# Fitting a nanobody to aminodeoxychorismate synthase

The chemical problem at this site was its mixed surface: arginines, a glutamate and exposed backbone groups lay beside nonpolar patches. A binder had to cover the greasy parts while finding partners for any polar groups it buried. The target was the type-1 glutamine amidotransferase domain of aminodeoxychorismate synthase from Streptomyces griseus. Every structure and outcome here came from a model's prediction, not from an experiment.

Target sequence: RTLLVDNYDSFTYNLFHYLSRANGREPEVIRNDDPAWRPGLLDAFDNVVLSPGPGTPHRPADFGLCARIAEEGRLPVLGVCLGHQGMALAHGARVGRAPEPRHGRTSAVRHDGTGLFEGLPQPLEVVRYHSLAVTELPPELEATAWSEDGVLMALRHRTLPLWGVQFHPESIGTQDGHRLLANFRDLTERHGRT

Starting nanobody: EVQLVESGGGLVRAGGSLRLSCAASLRSSDLYINWMGWFRQDPGKEREFVAAITALGNRKSYPDSVKGRFTISKDNARNAVYLQMNNLKPEDTAVYYCAVEVFDDDDEDYYEYWGQGTQVTVSS

Computed backbone of the complex, before any changes:
């Protein structure tokens, strides 16, 4: 029971397919500017995924209602690329220019082996499509993965059920992207227990 | 590229209240506010952080010296921020400066801009 909030990503279908496979059921999709949105919508879901998208999380129209969802932390949330960046911004991080823009290239990522990364290879080969990156974290966010060129590649909130990845688990070139999404499902199930 | 207009300062007795306002004029469509806030400074002292609020989301920050007495709020449509100052004390006397941090999408970097300041005087 995943809500996928689409930031007008050209490849949202790939993420949709990966989530369908991980959960054994299709996510429900809304756009980040859905006029029927209300806070009560989340009551029907177990978790939320914030999609990649064009533009910058600094521009309100590019991130839309994702900002409210990411700030509130009512349900487990996974932010992907733009979703990760906007989640970080909503909690007081900085997002700025990456040392080198990457468009469709792979990188080795060192990670903490926990949460989203439980049971995944170390290092993990991922696909990157970004020119911006999270550059400064507030105290409530924690980095959980890094690229060799020092880019923060994943984060989590220390107390809210929020996770973000800068890379694209839905890309065929990302090693074990399906397992990462299955780990998010498992984290969702653990969050639902008292 | 950013101009700040502050208002709302003045003279008030201890225990009183004031509301400061600040509006930012962005000269380019490539500028996006990251946060707005307030700082204060007595002559001969370093500038002190008072309050800030993020443009994306609604995260507010205060030092212990004003927490519970001061409340920051915003109007994103007007690029404006407000500081409600209650239970004012003589030690709150200072020039209060509005500040804004913007992200410039053209060079993907951050810039800070400051207002001219507004005097707040709290008499015993």
């Amino acid at each position: 029971r995943t809500l996928l909030v689409d930031n007008y990503d050209s490849f949202t279908y790939n993420l949709f397919h990966y989530l369908s496979r991980a959960n054994g059921r299709e996510p429900e999709v809304i756009r980040n500017d859905d006029p029927a949105w209300r806070p009560g919508l989340l009551d029907a879901f177990d978790n939320v995924v914030l999609s990649p998208g064009p533009g910058t999380p600094h521009r309100p129209a590019d991130f839309g209602l994702c900002a409210r969802i990411a700030e509130e932390g009512r349900l487990p949330v996974l932010g992907v690329c733009l979703g990760h960046q906007g989640m970080a911004l909503a909690h007081g991080a900085r997002v700025g220019r990456a040392p080198e823009p990457r468009h469709g290239r792979t990188s080795a990522v060192r990670h903490d082996g926990t949460g989203l990364f439980e049971g995944l290879p170390q290092p993990l080969e991922v696909v990157r499509y970004h020119s911006l990156a999270v550059t400064e974290l507030p105290p409530e966010l924690e980095a959980t993965a890094w690229s060799e060129d020092g880019v923060l590649m994943a984060l989590r909130h220390r107390t809210l059920p929020l996770w973000g990845v800068q890379f694209h688990p839905e890309s065929i070139g990302t090693q074990d992207g399906h397992r990462l999404l299955a780990n998010f499902r498992d984290l969702t199930e653990r969050h639902g227990r008292t | 590229e950013v101009q700040l207009v502050e208002s709302g300062g003045g003279l008030v007795r201890a225990g009183g209240s004031l509301r400061l306002s600040c509006a930012a004029s962005l000269r380019s469509s490539d500028l996006y506010i990251n946060w707005m806030g307030w700082f204060r400074q007595d002559p001969g002292k370093e500038r002190e952080f008072v309050a800030a609020i993020t443009a994306l989301g609604n995260r507010k920050s205060y030092p212990d010296s004003v927490k519970g007495r001061f409340t920051i709020s915003k109007d994103n449509a007007r690029n404006a921020v407000y500081l409600q100052m209650n239970n004012l004390k003589p030690e709150d006397t200072a020039v209060y400066y509005c500040a804004v941090e913007v992200f410039d999408d053209d060079d993907e970097d951050y810039y800070e801009y400051w207002g001219q300041g507004t005097q707040v005087t709290v008499s015993s």

I numbered each chain sequentially, without an antibody scheme. In the starting design, the first running best, CDR1 lay against the target's H58–P60 stretch and CDR2 against helices around its A67 and A90. CDR3 reached from target H58 to the R94–R97 strand.

## Mutant 1: N58K+Y110G

Binder N58, in CDR2, made a backbone hydrogen bond to target E71. Binder Y110, in CDR3, rested against target H58, R94 and V95, hydrogen bonding to H58 and the V95 backbone. Between the running best and this mutant, the better predicted binder was the running best, by far. The mutant had no reliable pose, so I could not assign the loss to either substitution.

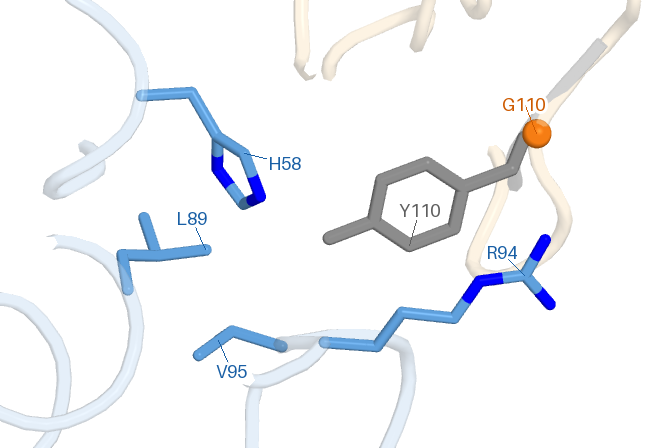
Y110G is overlaid on the earlier pose, with the old side chain gray, the new residue orange and target H58, L89, R94 and V95 blue. Dashes in these pictures mark polar contacts in a single prediction; some don't hold up in repeat predictions, and the text doesn't count them.

## Mutant 2: G57D+Y110N

Binder G57, in CDR2, only grazed target E71 and A90, while Y110 spanned target H58 and the strand. G57D+Y110N left the nanobody a much weaker predicted binder. No dependable pose emerged. An aspartate near E71 might have been repelled, but the pair did not isolate that effect.

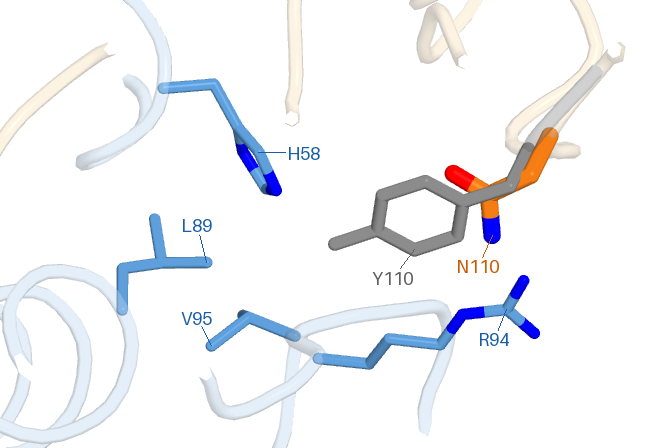
Y110N is overlaid on the earlier pose beside target H58, L89, R94 and V95.

## Mutant 3: F103I+Y110Q

The CDR3 rings F103 and Y110 both touched target H58, with Y110 also reaching R94 and V95. Following F103I+Y110Q, predicted binding was sharply reduced. The complex was too uncertain to read contacts from, and either substitution could have been responsible.

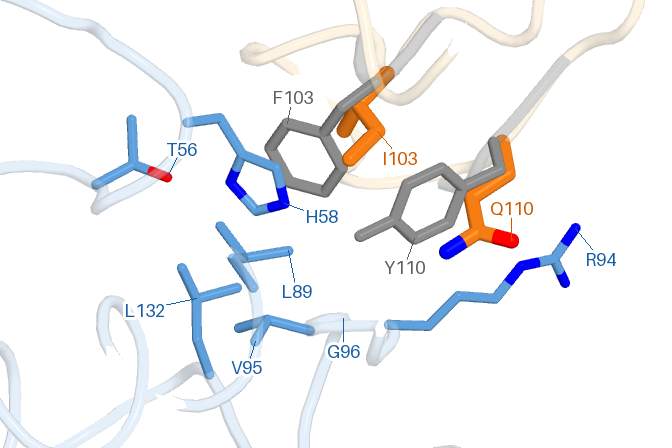
F103I+Y110Q is superimposed on the earlier pose near target T56, H58, R94, V95 and L132.

## Mutant 4: F103H+D107E

In CDR3, F103 leaned on target H58, and D107 made a backbone hydrogen bond to target R97. The way I saw it, F103H+D107E was a large loss for modelled binding. The nanobody could not be placed reliably. Since D107E preserved the charge, I suspected the more polar ring at 103, though only as an inference.

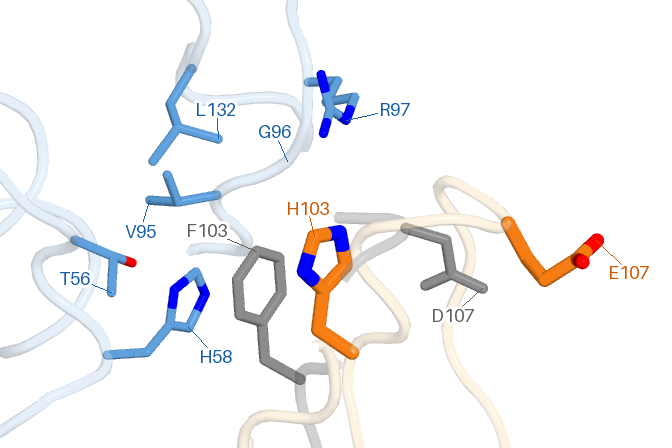
F103H+D107E is shown with target T56, H58, R97 and L132.

## Mutant 5: F103L

This time binder F103, which lay against target H58, changed alone. With F103L applied, binding was predicted to be greatly reduced. There was no trustworthy pose to inspect. Leucine is also hydrophobic, so the position probably needed the size and flat shape of the phenyl ring as well as its greasiness.

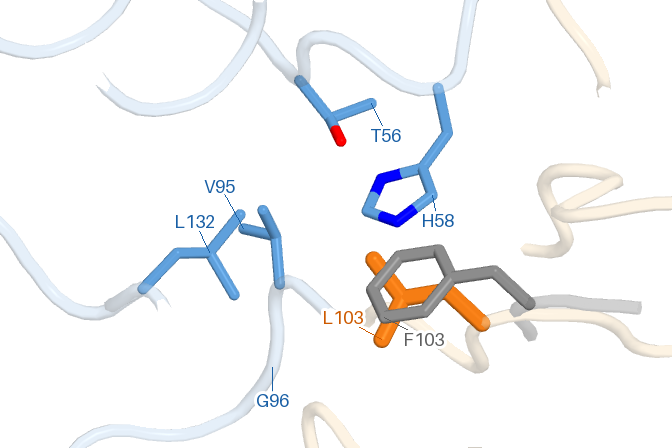
F103L is shown near target T56, H58, V95, G96 and L132.

## Mutant 6: G57S+D105Q

Binder G57 skimmed target E71 and A90, and D105 in CDR3 formed a salt bridge with target R59. Of the running best and this mutant, the better modelled binder was the mutant, and both substitutions were carried forward.

S57 fitted against target E71 and A90 and hydrogen bonded to the A90 backbone. Q105 traded the salt bridge for packing against target T56. Binder F103 also gained contact with target T56 and L132, and binder E108 a hydrogen bond to target S131. Serine may have filled a small polar gap, or CDR3 may have settled more closely, so the credit stayed with the pair.

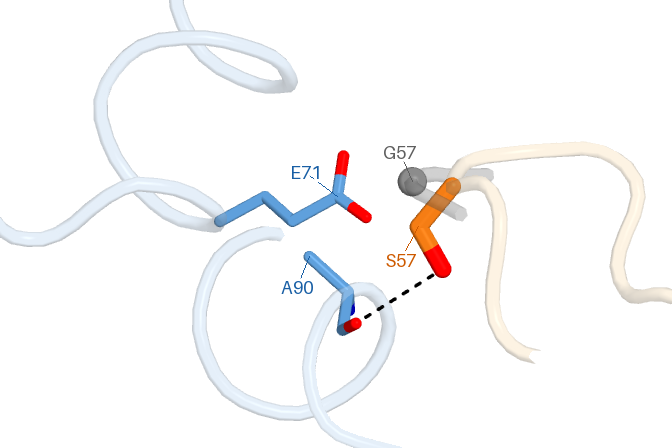
G57S is shown beside target E71 and A90.

## Mutant 7: Y110N

Binder Y110 still touched target H58, R94 and V95, with hydrogen bonds to H58 and the V95 backbone. Y110N left the nanobody a stronger predicted binder and joined the running best.

N110 gave up H58 but kept the R94 packing and the V95 bond, while binder E108 gained a backbone-to-backbone hydrogen bond with target R97. The smaller side chain plausibly let CDR3 approach the strand. The earlier result with G57D+Y110N therefore probably reflected G57D or the different background.

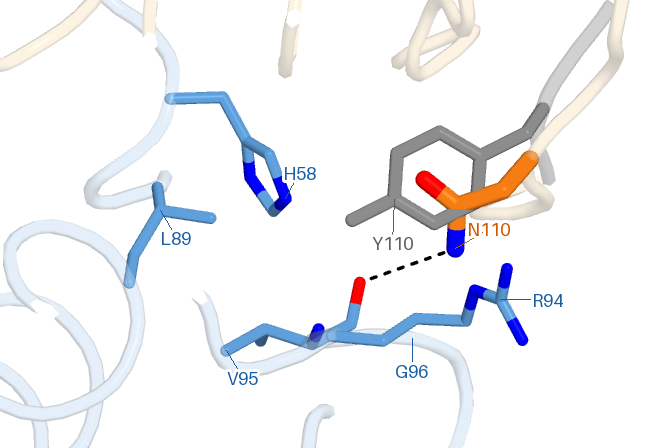
Y110N is shown with target H58, L89, R94, V95 and G96.

## Mutant 8: L56I+N58Y

In CDR2, L56 contacted target F63, A67, L89 and A90, and N58 made its backbone bond to target E71. Following L56I+N58Y, computed binding was enhanced, and this became the running best. I56 touched only L89 and A90, and Y58 simply kept the backbone bond. The contacts did not explain the gain.

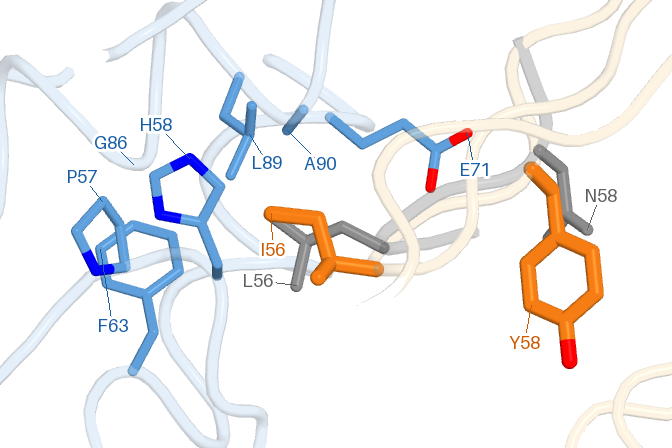
L56I+N58Y is shown near target F63, E71, G86, L89 and A90.

## Mutant 9: Y58T+N110F

Binder Y58 had the backbone bond to target E71, while N110 touched target R94 and bonded to the V95 backbone. As I read the prediction, Y58T+N110F was a loss for binding, and the running best stood.

T58 added a hydrogen bond to E71. F110 stayed against R94 but lost the V95 bond, which a phenyl side chain cannot make, and binder E108 lost its backbone pairing with target R97. Those losses may have outweighed the new bond.

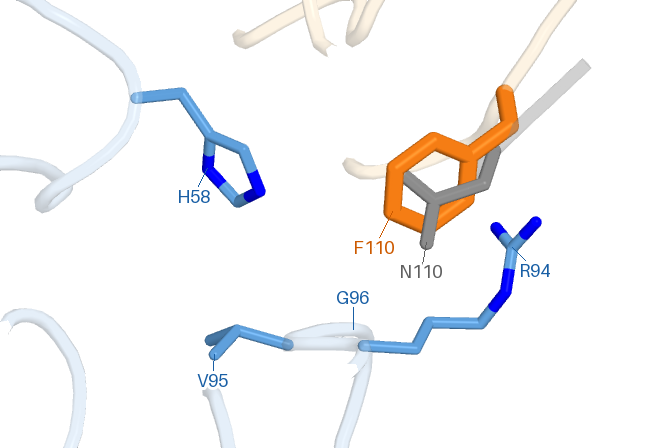
N110F is shown with target H58, R94, V95 and G96.

## Mutant 10: E108L

Binder E108 paired with the backbone of target R97, lay against R97 and L132, and hydrogen bonded to S131. With E108L applied, predicted binding was roughly maintained, and the substitution was not kept.

L108 lost the S131 bond but preserved the rest, and binder I56 picked up target F63. Backbone pairing and packing seemed to matter more here than the carboxylate.

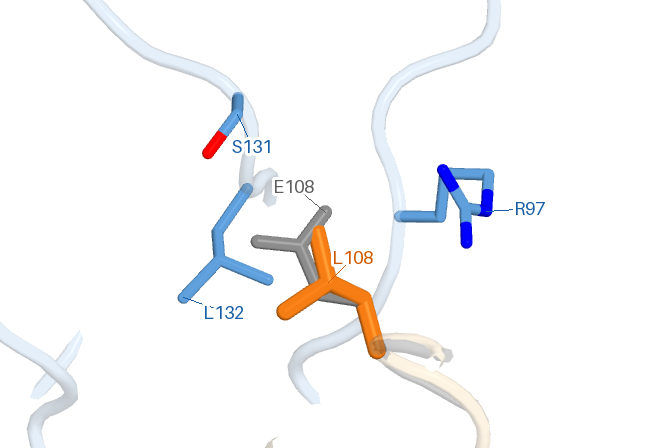
E108L is shown beside target R97, S131 and L132.

## Mutant 11: T54L+D109A

Binder T54, in CDR2, brushed target L89, A90 and G92, and D109, in CDR3, formed a salt bridge with target R97. Between this mutant and the running best, the stronger predicted binder remained the running best.

L54 met target G92 and binder I56 reached target F63 and A67, but A109 made no lasting contact. The extra packing apparently did not repay the lost salt bridge, although leucine could have carried its own cost.

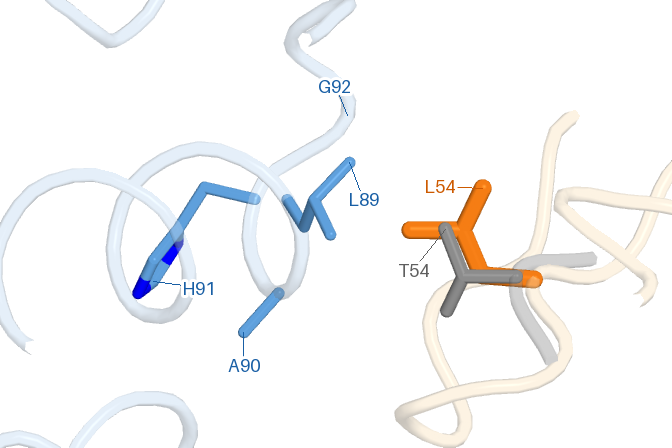
T54L is shown with target L89, A90, H91 and G92.

## Mutant 12: R59Y+N110F

The binder's R59, in CDR2, touched target H91 and made a backbone bond to E71, while N110 engaged target R94 and V95. R59Y+N110F left an about equally good predicted binder, so the running best was unchanged.

Y59 lost the E71 bond but lay against target H91, G92 and E140, hydrogen bonding to E140, and binder Y58 gained packing with E71. F110 touched target R94 and G96 without the V95 bond. Binder I56 lost target A90, and E108 lost its backbone pairing with target R97. Gains in CDR2 may have offset losses in CDR3.

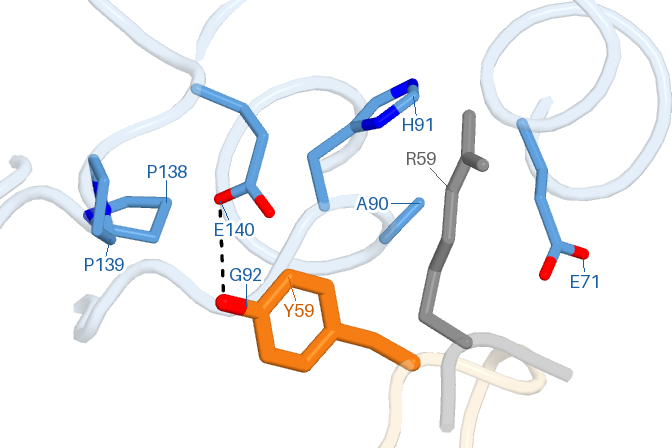
R59Y is shown near target E71, H91, G92 and E140.

## Mutant 13: T54V+Y58T

Binder T54 had only glancing contact with target L89, A90 and G92, and Y58 made the backbone bond to target E71. Following T54V+Y58T, modelled binding was essentially unaltered, and neither substitution was retained. V54, similar in shape to threonine, stayed just as peripheral. T58 again added a hydrogen bond to E71, perhaps worth little given competition from water.

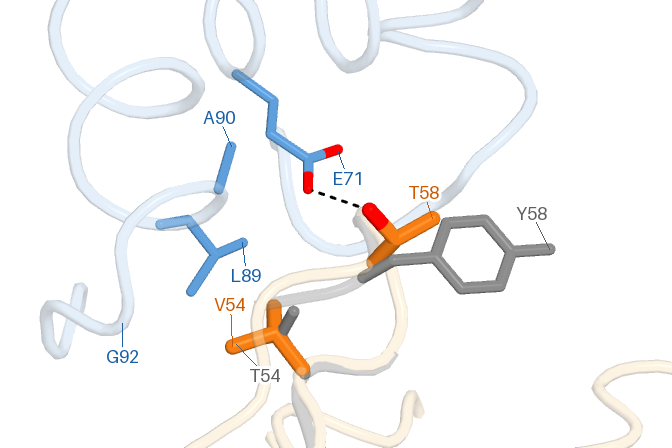
T54V+Y58T is shown with target E71, L89, A90 and G92.

## Mutant 14: T54A+N110Y

Binder T54 sat at the fringe of target L89, A90 and G92, while N110 met target R94 and the V95 backbone. To my eye, T54A+N110Y was a large loss for predicted binding, and it was dropped.

A54 had no persistent contact. Y110 recovered its original contacts, binder Y32 reached target T56, and E108 formed a salt bridge with target R97. However, R97 lost both its backbone pairing with E108 and its salt bridge with binder D109. The bulky ring probably shifted CDR3, though T54A may have contributed to the loss.

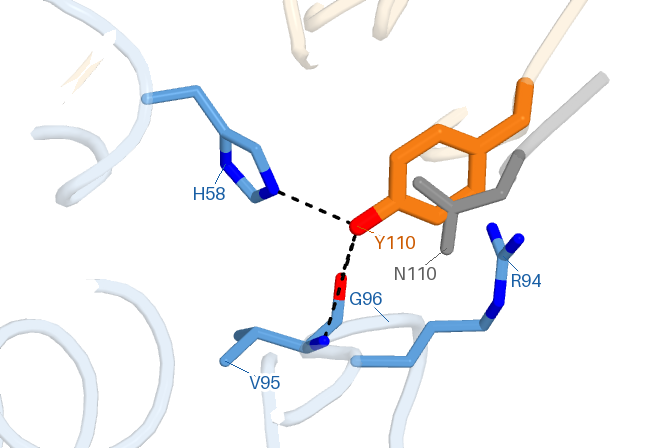
N110Y is shown beside target H58, R94, V95 and G96.

## Mutant 15: Y32R+D109E

Binder Y32, in CDR1, rested on target H58 and R59 and hydrogen bonded to the latter, while D109 paired with target R97. With Y32R+D109E applied, computed binding was reduced, and the running best held.

E109 kept the salt bridge and added packing against R97. R32 still touched target H58 and R59, but lost the hydrogen bond and brought a positive charge close to that arginine. Repulsion seemed the likelier cause, though it was not isolated.

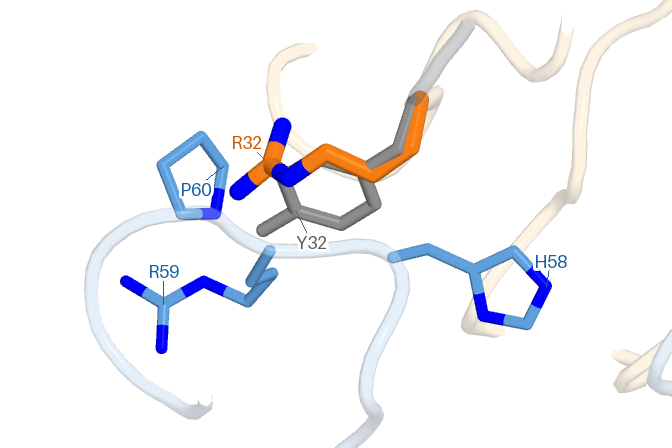
Y32R is shown with target H58, R59 and P60.

## The final design and what the target favored

The overall best was mutant 8, carrying L56I+G57S+N58Y+D105Q+Y110N. It was predicted to bind far better than the start, with a confidently modelled interface.

Final sequence: EVQLVESGGGLVRAGGSLRLSCAASLRSSDLYINWMGWFRQDPGKEREFVAAITAISYRKSYPDSVKGRFTISKDNARNAVYLQMNNLKPEDTAVYYCAVEVFDQDDEDNYEYWGQGTQVTVSS

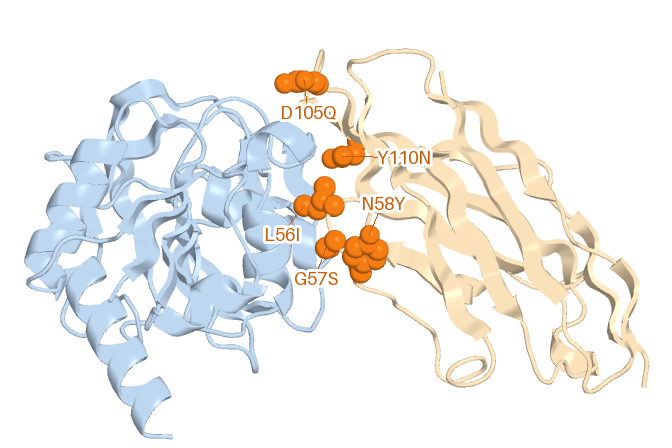
The whole final complex is shown with the target pale blue, the binder pale orange and side chains differing from the start as orange spheres.

In CDR3, the predictions favored phenylalanine at 103, against target T56, H58 and L132, and a small polar asparagine at 110, bonding to the target's V95 backbone. Acidic residues at binder 101 and 109 paired with target R94 and R97. Position 108 accepted glutamate or leucine with its backbone pairing intact, and neutral glutamine at 105 was favored together with serine at 57.

In CDR2, the favored arrangement put an aliphatic side chain at 56 against target L89 and A90, beside that serine's bond to the A90 backbone. Position 58 seemed tolerant, and binder R59 added packing against target H91. In CDR1, tyrosine at 32 offered target R59 both a ring and a hydrogen bond.

The predictions argued against replacing F103 and, less certainly because the substitutions came in pairs, against an acid at 57, a positive charge at 32, losing the acid at 109 or a bulky ring at 110. Extra contacts elsewhere brought no net predicted gain when CDR3 lost its backbone pairing with the target strand.